A binder for this site had to solve two chemical problems at once: covering a broad stretch of leucine, valine and methionine side chains, and accommodating the lysines and acidic residues scattered around them. Nonpolar groups gain from being hidden from water, whereas charged groups pay for burial unless they find a partner. The mostly helical site belonged to an antitoxin SocA-like Panacea domain-containing protein from Campylobacter, and the sequence used may represent a single domain of it.

Target sequence: MLTLIHTFQDKDPDKDFPPELVTRLKLLKLLYYVQGYHLAMFKQEVFKEEIQAWKHGPVVKEVYDWVKNKEDKDLNKELLSNKDLNSLNLHDQQLELITDVLKLYNKYSAYGLRDKTHKEEPWLLTYEEGKNNIITKESLTTFFTPLISR

The starting design was a 63-residue minibinder with two helices: QSLAGLIVSLFSLMRKIVMITRLIRKLEKLLKGLDEEEEEEEERRAMRRIRRLYRRIFIGDDQ

Co-folded model of the target and the binder:
């Protein structure tokens, strides 16, 4: 846990990158928010992969493993070159929600998002030092639904 | 989980990640040049739209 997350935390990467690049750490945190709001709104996941509570916040392990050895510029090139993405089938309401969620959180740096997740119940109630406990869909739904149901 | 199931799951994940990445890049370009007050107003509008969608799905559409 500590060693892998540690490689991301020494500097705020969003301040050093052009605005059009997506950093690895910021992507990991935005996936947590997208999943949480989507579960609250549609009672369905965006992705099937589980989110784990790590020392430095929520992480989709499969995404972390995929990106951990990549430069941010190379990651963006790799993600955007996949031709099969033209078959992605999202309804208009899903796309509308995901877009608005990203607007809510785009201003935060990757480290700002990490610090925010440390104050939220899904991470707080799941995290145990030395373990990679799963933040459940129920925990996400419980936390995010009141934010949007008002 | 079978190996075939794992491969299908990873493809599905990759597609969603790239969609989200494209949306992030589009938003960063769109928001470039907004001052801090304009960006905060856009955030407030986004939350209002999210809450309106919620009401449509769970209150208005269930009638």
């Amino acid at each position: 846990m500590l060693t892998l997350i540690h490689t991301f935390q020494d500097k705020d990467p969003d301040k050093d990158f052009p605005p059009e690049l997506v950093t690895r750490l910021k992507l990991l945190k935005l996936l947590y928010y997208v999943q949480g709001y989507h579960l609250a709104m549609f009672k369905q996941e965006v992705f099937k992969e589980e989110i784990q509570a790590w020392k430095h916040g929520p992480v989709v392990k499969e995404v972390y493993d995929w990106v951990k050895n990549k430069e941010d510029k190379d990651l963006n090139k790799e993600l955007l070159s996949n031709k099969d993405l033209n078959s992605l089938n999202l309804h208009d309401q899903q796309l509308e929600l995901i877009t608005d969620v990203l607007k809510l959180y785009n201003k935060y740096s990757a480290y700002g998002l990490r610090d925010k997740t440390h104050k939220e119940e899904p991470w707080l109630l799941t995290y145990e030092e030395g373990k990679n406990n799963i933040i459940t869909k129920e925990s996400l739904t419980t936390f995010f639904t009141p934010l949007i149901s008002r | 989980q079978s190996l075939a199931g794992l491969i299908v799951s990873l493809f599905s994940l990759m597609r969603k990640i790239v969609m989200i990445t494209r949306l992030i890049r589009k938003l960063e370009k769109l928001l470039k040049g907004l001052d801090e007050e304009e960006e905060e107003e856009e955030e407030r509008r986004a939350m209002r739209r999210i809450r309106r969608l919620y009401r449509r799905i769970f209150i208005g559409d269930d009638q």

All structures and changes in binding described here came from computer prediction, and none was measured in the lab. A script chose the mutations, and each candidate was built on and compared with the baseline, meaning the best design up to that point.

## Candidate 1: E28R

Glu28, on the binder's first helix, lay against target Pro19 and formed a salt bridge with target Lys26. E28R reversed its charge, and the candidate underperformed in silico.

Arg28 found no lasting partner, and the binder shifted. Its Leu3 and Leu6 picked up contacts around target Val46, Phe47 and Glu49, while its Ser9 and Leu13 lost contacts there. Replacing an attraction to Lys26 with a likely repulsion offered a simple explanation.

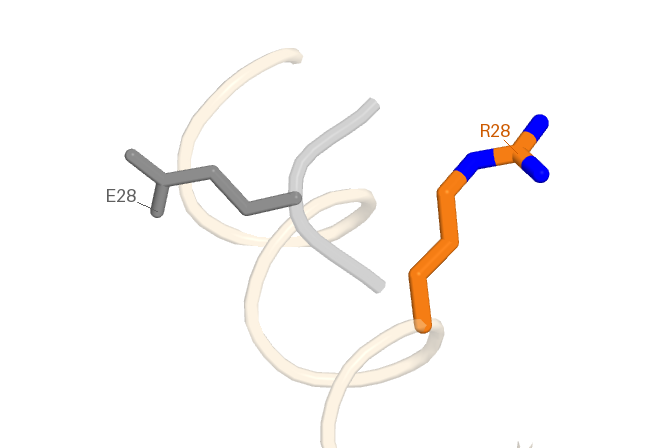
E28R with the old binder laid onto the new pose, the old side chain gray and the new one orange; target residues, blue in these close-ups, are too distant to be drawn here. Here and below, any dashes link polar atoms that lie close in one sampled model; the text goes by what most predictions agree on, which may be fewer bonds.

## Candidate 2: E28K and F58L

E28K placed lysine at the same salt-bridging position. F58L shrank a residue of the second helix that rested on target Met41 and Lys43. The calculation disfavored the pair.

Neither new side chain held a steady contact, and the pose moved again. The result fitted a preference for negative charge near target Lys26, although losing the aromatic ring could also have contributed.

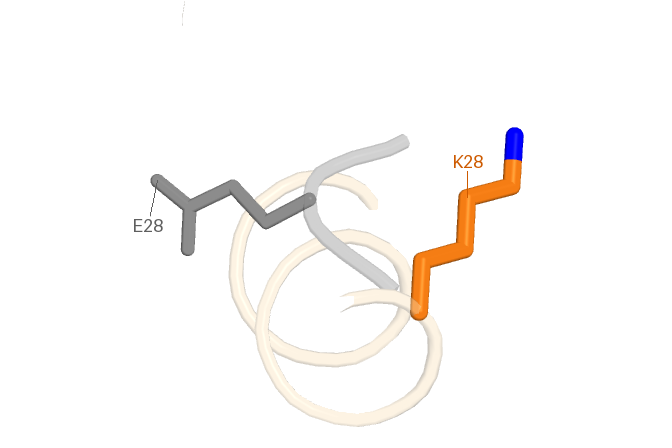
E28K with the old binder laid onto the new pose and no target residue near enough to be drawn.

## Candidate 3: M47E and Y54A

Both mutations fell on the second helix, where Met47 touched target Leu104 and Tyr54 lay against target Met41, Ile148 and Ser149. This candidate was predicted to bind far more weakly.

The model could not place it reliably, so no new contacts could be read. Alanine removed a large ring and glutamate put charge beside a leucine; either or both might have been responsible.

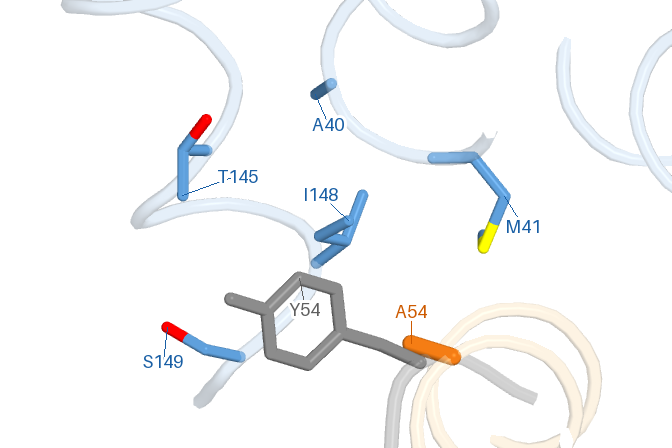
Y54A with target Ala40, Met41, Thr145, Ile148 and Ser149.

## Candidate 4: M47E and Y54F

M47E again replaced the methionine touching target Leu104, while Y54F took only the hydroxyl from the ring beside target Met41. The candidate underperformed in silico, though less severely than the previous one.

Phe54 kept the tyrosine's partners, but Glu47 hardly reached Leu104. Binder Ala46 also lost Leu104, and binder Arg51 lost its hydrogen bond to the backbone of target Leu147. Since candidates 3 and 4 differed only at position 54, the ring appeared valuable. The remaining deficit could not be divided between the glutamate and the missing hydroxyl.

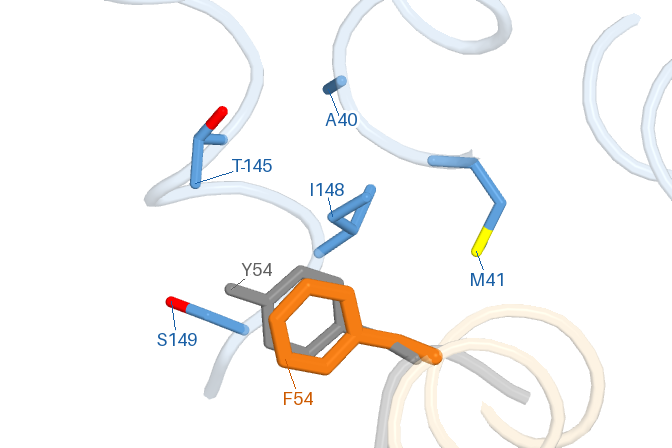
Y54F with target Ala40, Met41, Thr145, Ile148 and Ser149.

## Candidate 5: M47S and L53F

M47S shortened the binder's contact with target Leu104 to a small polar group, and L53F enlarged a leucine that sat against target Met41 and Gln93. Together they were strongly disfavored by the calculation.

No dependable pose emerged. Serine may have left Leu104 uncovered, or phenylalanine may have been too bulky. Every candidate lacking Met47 had lost ground, but each also carried another mutation.

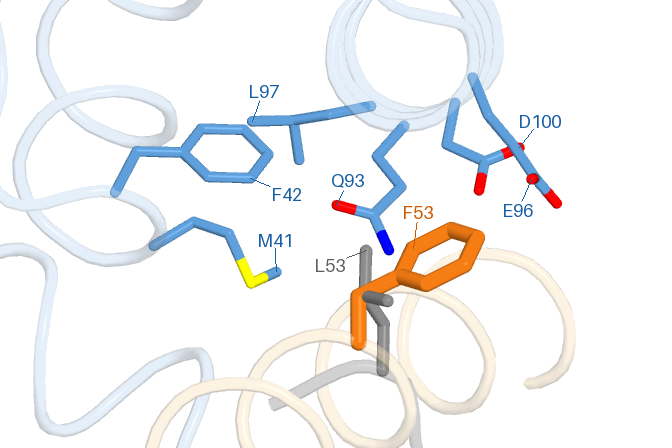
L53F with target Met41, Phe42, Gln93, Glu96, Leu97 and Asp100.

## Candidate 6: S9N

Ser9, early in the first helix, made a hydrogen bond to target Glu49. With asparagine there, the design was predicted to bind more tightly, and it became the baseline.

Asn9 only grazed Glu49, while the distant binder Glu42 gained packing against target Lys103. These changes did not clearly explain the gain, but the serine's hydrogen bond appeared dispensable.

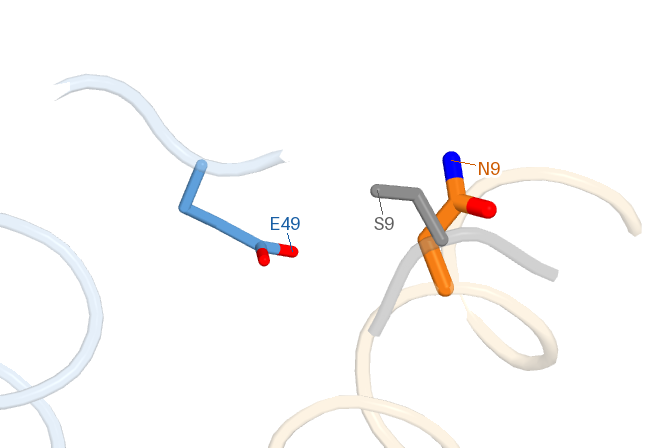
S9N with target Glu49.

## Candidate 7: L10V and K32R

Neither Leu10 nor Lys32, both on the first helix, had a steady contact with the target. The candidate carrying L10V and K32R outperformed the baseline in silico, and both mutations were carried forward.

The new residues made no steady contacts either. The interface therefore gave no explanation, and neither mutation could be credited alone.

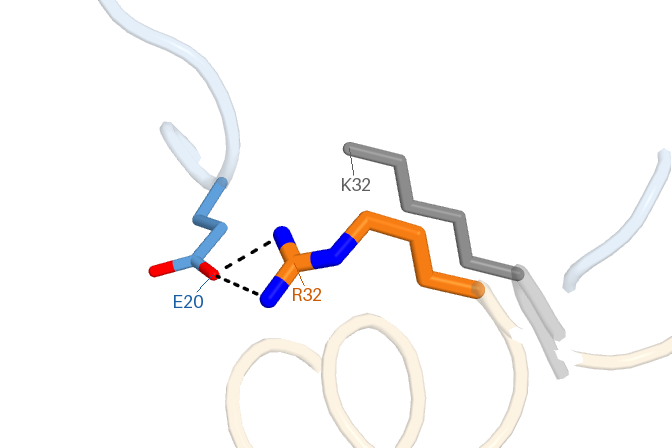
K32R with target Glu20.

## Candidate 8: M19I

Met19 reached from the first helix to target Leu88 and Leu90. M19I kept the position nonpolar but branched the side chain near the backbone. Predicted binding weakened.

Ile19 retained Leu88 and lost Leu90. Methionine's longer, flexible chain probably spanned this patch in a way that isoleucine could not.

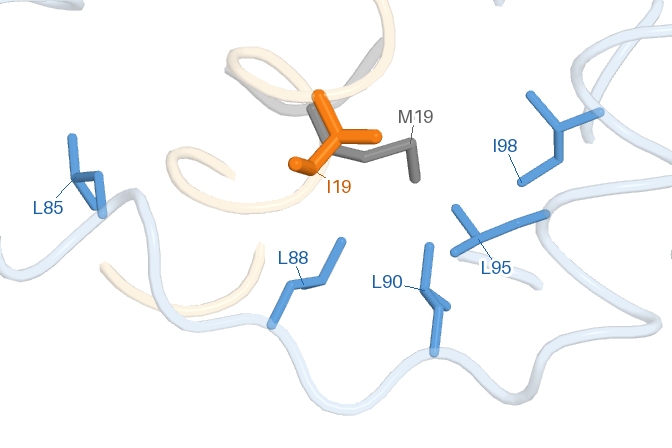
M19I with target Leu85, Leu88, Leu90, Leu95 and Ile98.

## Candidate 9: E42Q

Glu42, on the second helix, packed against target Lys103 and formed a salt bridge with it. E42Q removed the charge while preserving the approximate shape, and the calculation disfavored it.

Gln42 scarcely met Lys103. A new hydrogen bond from binder Arg22 to the backbone of target Leu79 did not compensate. So small a substitution suggested that the charge itself mattered.

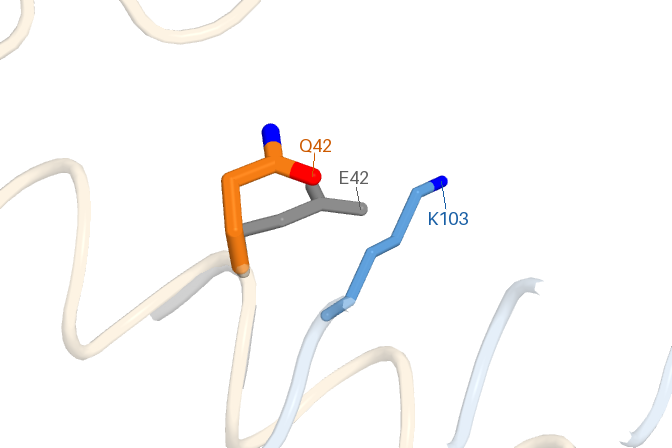
E42Q with target Lys103.

## Candidate 10: L27V

Leu27, on the first helix, rested on target Leu102 and Lys103. L27V shortened it by a carbon. This candidate outperformed the baseline in silico and replaced it.

Val27 kept those partners and added target Asn106. Binder Leu31 now packed on Lys103 and binder Glu39 formed a hydrogen bond to Asn106, although binder Leu23 lost Leu102. The smaller side chain may have let this part of the binder settle closer to the target helix.

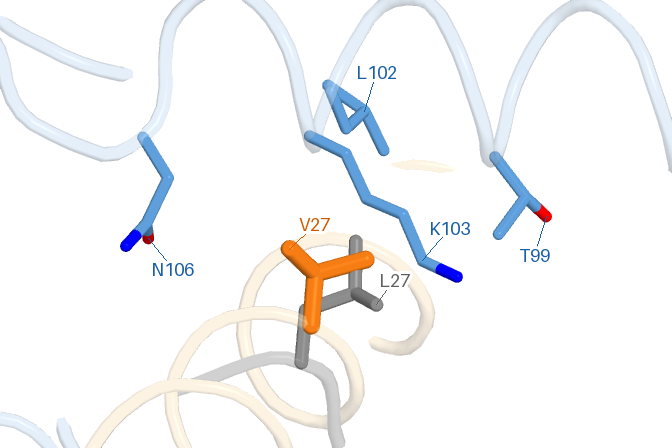
L27V with target Thr99, Leu102, Lys103 and Asn106.

## Candidate 11: M14K

Met14, on the first helix, lay against target Trp66. M14K introduced a positive charge there and left predicted binding about the same, so the baseline stood.

Lys14 still packed on Trp66, plausibly because its hydrocarbon stem could stand in for methionine while its charged tip stayed in water. Added contacts elsewhere, including binder Phe11 with target Leu88, brought no net benefit.

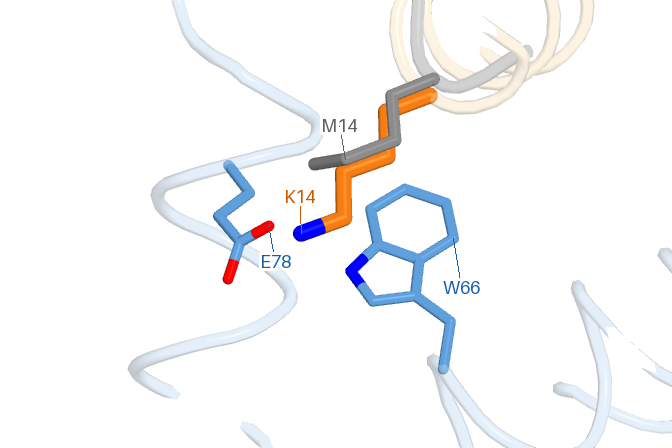
M14K with target Trp66 and Glu78.

## Candidate 12: L53R

L53R put a long, charged side chain in place of the binder leucine touching target Met41 and Gln93. The candidate underperformed in silico by a wide margin.

Its placement was too uncertain to give contacts, but this time the mutation at position 53 stood alone. Arginine was probably costly to fit and to strip of water beside Met41. Together with candidate 5, this suggested a space suited to a nonpolar residue of moderate size.

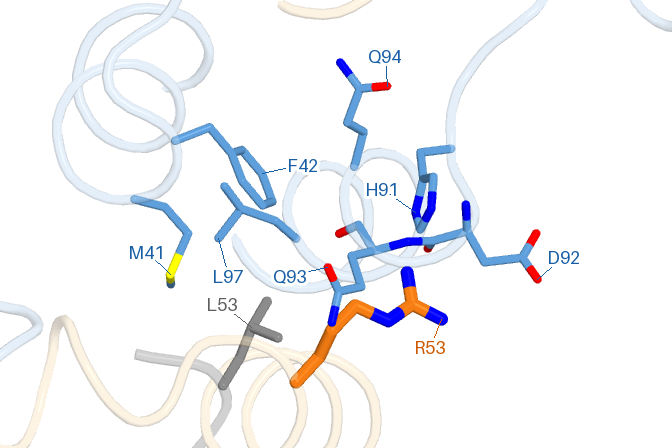
L53R laid onto the earlier design's pose, with target residues including Met41, Phe42, Gln93 and Leu97.

## Candidate 13: K29R

Lys29, on the first helix, had no regular target partner. The calculation was essentially indifferent to K29R, and the mutation was not kept.

Arg29 likewise stayed clear of the target, as expected for a conservative exchange outside the interface. A close approach of like charges, between binder Arg51 and target Arg150, disappeared without evident reward.

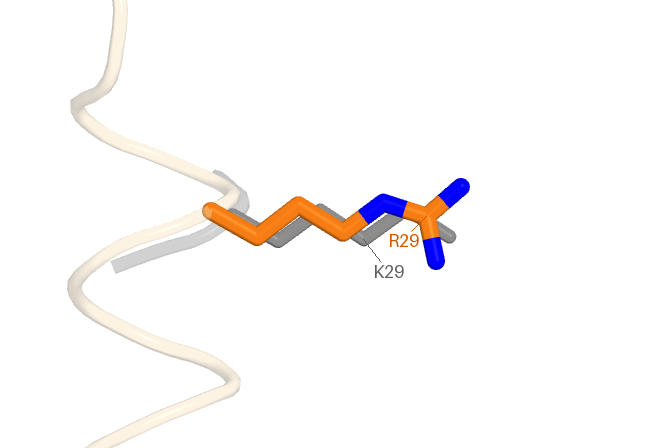
K29R, with no target residue near enough to be drawn.

## Candidate 14: L31E

In the baseline, binder Leu31 packed on target Lys103 and Asn106. L31E brought a negative charge near that lysine, and the design was predicted to bind much more weakly.

Glu31 made no steady contact and the pose shifted. Binder Val27 and Glu39 both lost Asn106, which binder Glu28 picked up instead, and binder Leu23 lost target Leu95. Leucine had probably been covering the hydrocarbon part of Lys103. A nearby lysine did not guarantee a salt bridge.

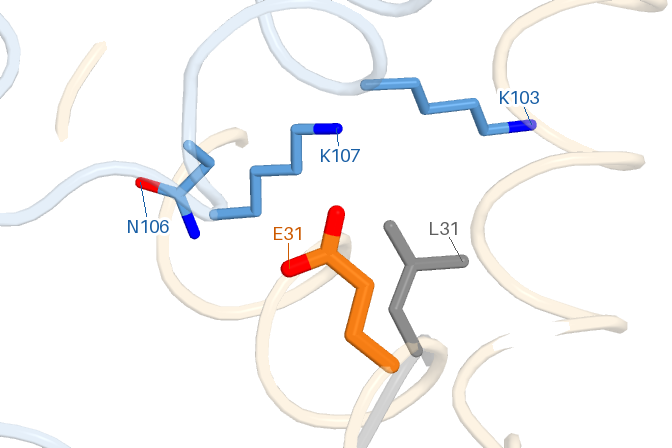
L31E with target Lys103, Asn106 and Lys107.

## Candidate 15: L6V and G33A

Leu6 sat in the first helix and Gly33 in the connecting loop, neither in steady contact with the target. L6V with G33A performed about as well as the baseline in silico and was not carried forward.

Both replacements also remained out of contact, which fitted the lack of effect.

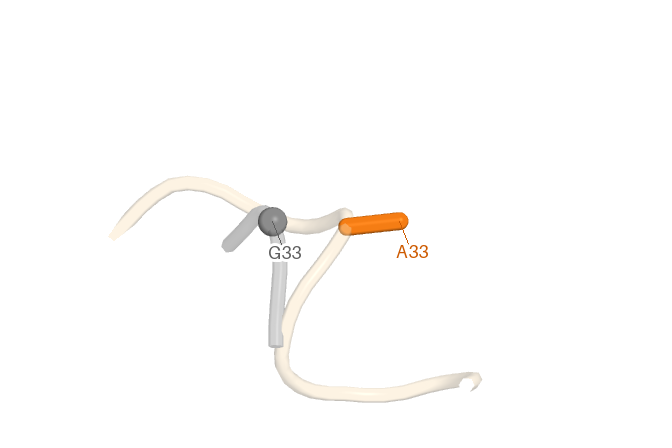
G33A, with no target residue near enough to be drawn.

## Candidate 16: E43I and R51I

On the second helix, Glu43 packed on target Leu104 and Lys107 and formed a salt bridge with the latter. Arg51 made a hydrogen bond to the backbone of target Leu147 and touched target Ile148 and Arg150, despite sharing that arginine's charge. Changing both to isoleucine was heavily disfavored by the calculation.

The model found no trustworthy arrangement. Isoleucine could supply neither the salt bridge nor the side-chain hydrogen bond, a likely cause, though the two losses could not be separated.

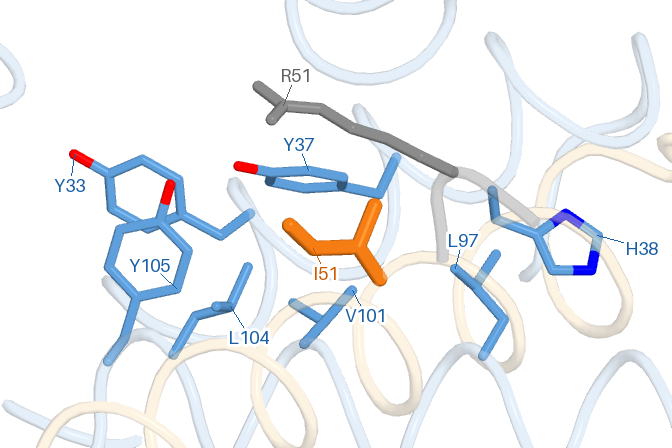
R51I laid onto the earlier design's pose, with target residues including Tyr37, Leu97, Val101 and Leu104.

## Candidate 17: V18E

Val18, on the first helix, touched target Leu79 and Leu85. V18E made it acidic, with little change in predicted binding, and the baseline was retained.

Glu18 kept both contacts. The position may have been exposed enough for its methylene groups to meet the leucines while its carboxylate remained solvated.

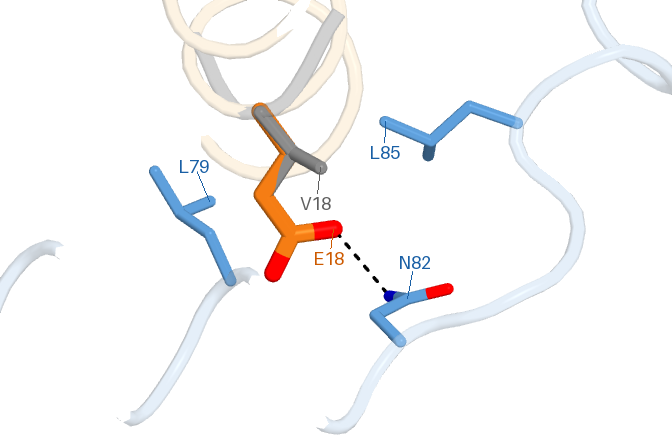
V18E with target Leu79, Asn82 and Leu85.

## What the target wanted

The best design was candidate 10, carrying S9N, L10V, L27V and K32R. It far outperformed the starting design in silico, and its interface was predicted with confidence.

Final sequence: QSLAGLIVNVFSLMRKIVMITRLIRKVEKLLRGLDEEEEEEEERRAMRRIRRLYRRIFIGDDQ

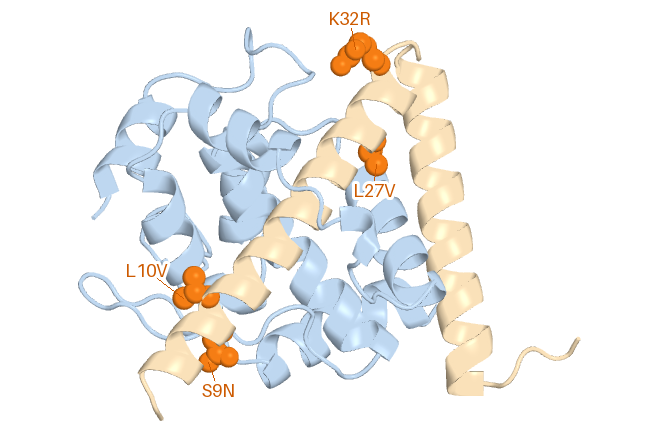
The final complex, with the target pale blue, the binder pale orange and the side chains that differ from the start as orange spheres.

On the first helix, the predictions favored nonpolar side chains of the right size: a long Met19 across target Leu88 and Leu90, a compact Val27 at target Leu102, and Leu31 against target Lys103 and Asn106. On the second, they favored Leu53 and an aromatic ring at position 54 around target Met41 and, less certainly, Met47 on target Leu104. Binder Ile17, Ile24, Ile50 and Ile57 also packed against nonpolar target residues in the model, but were never varied.

Among polar contacts, the predictions favored acidic residues at binder positions 28 and 42, facing target Lys26 and Lys103. Keeping binder Glu43 for target Lys107 and binder Arg51 for the target Leu147 backbone was supported only as a pair. Asparagine was preferred to serine at binder position 9, for unclear reasons.

The calculations argued against positive charge at binder positions 28 and 53, glutamate at 31, isoleucine at 19 and alanine at 54. They tolerated lysine at 14 and glutamate at 18, where the new side chains preserved the packing of the old.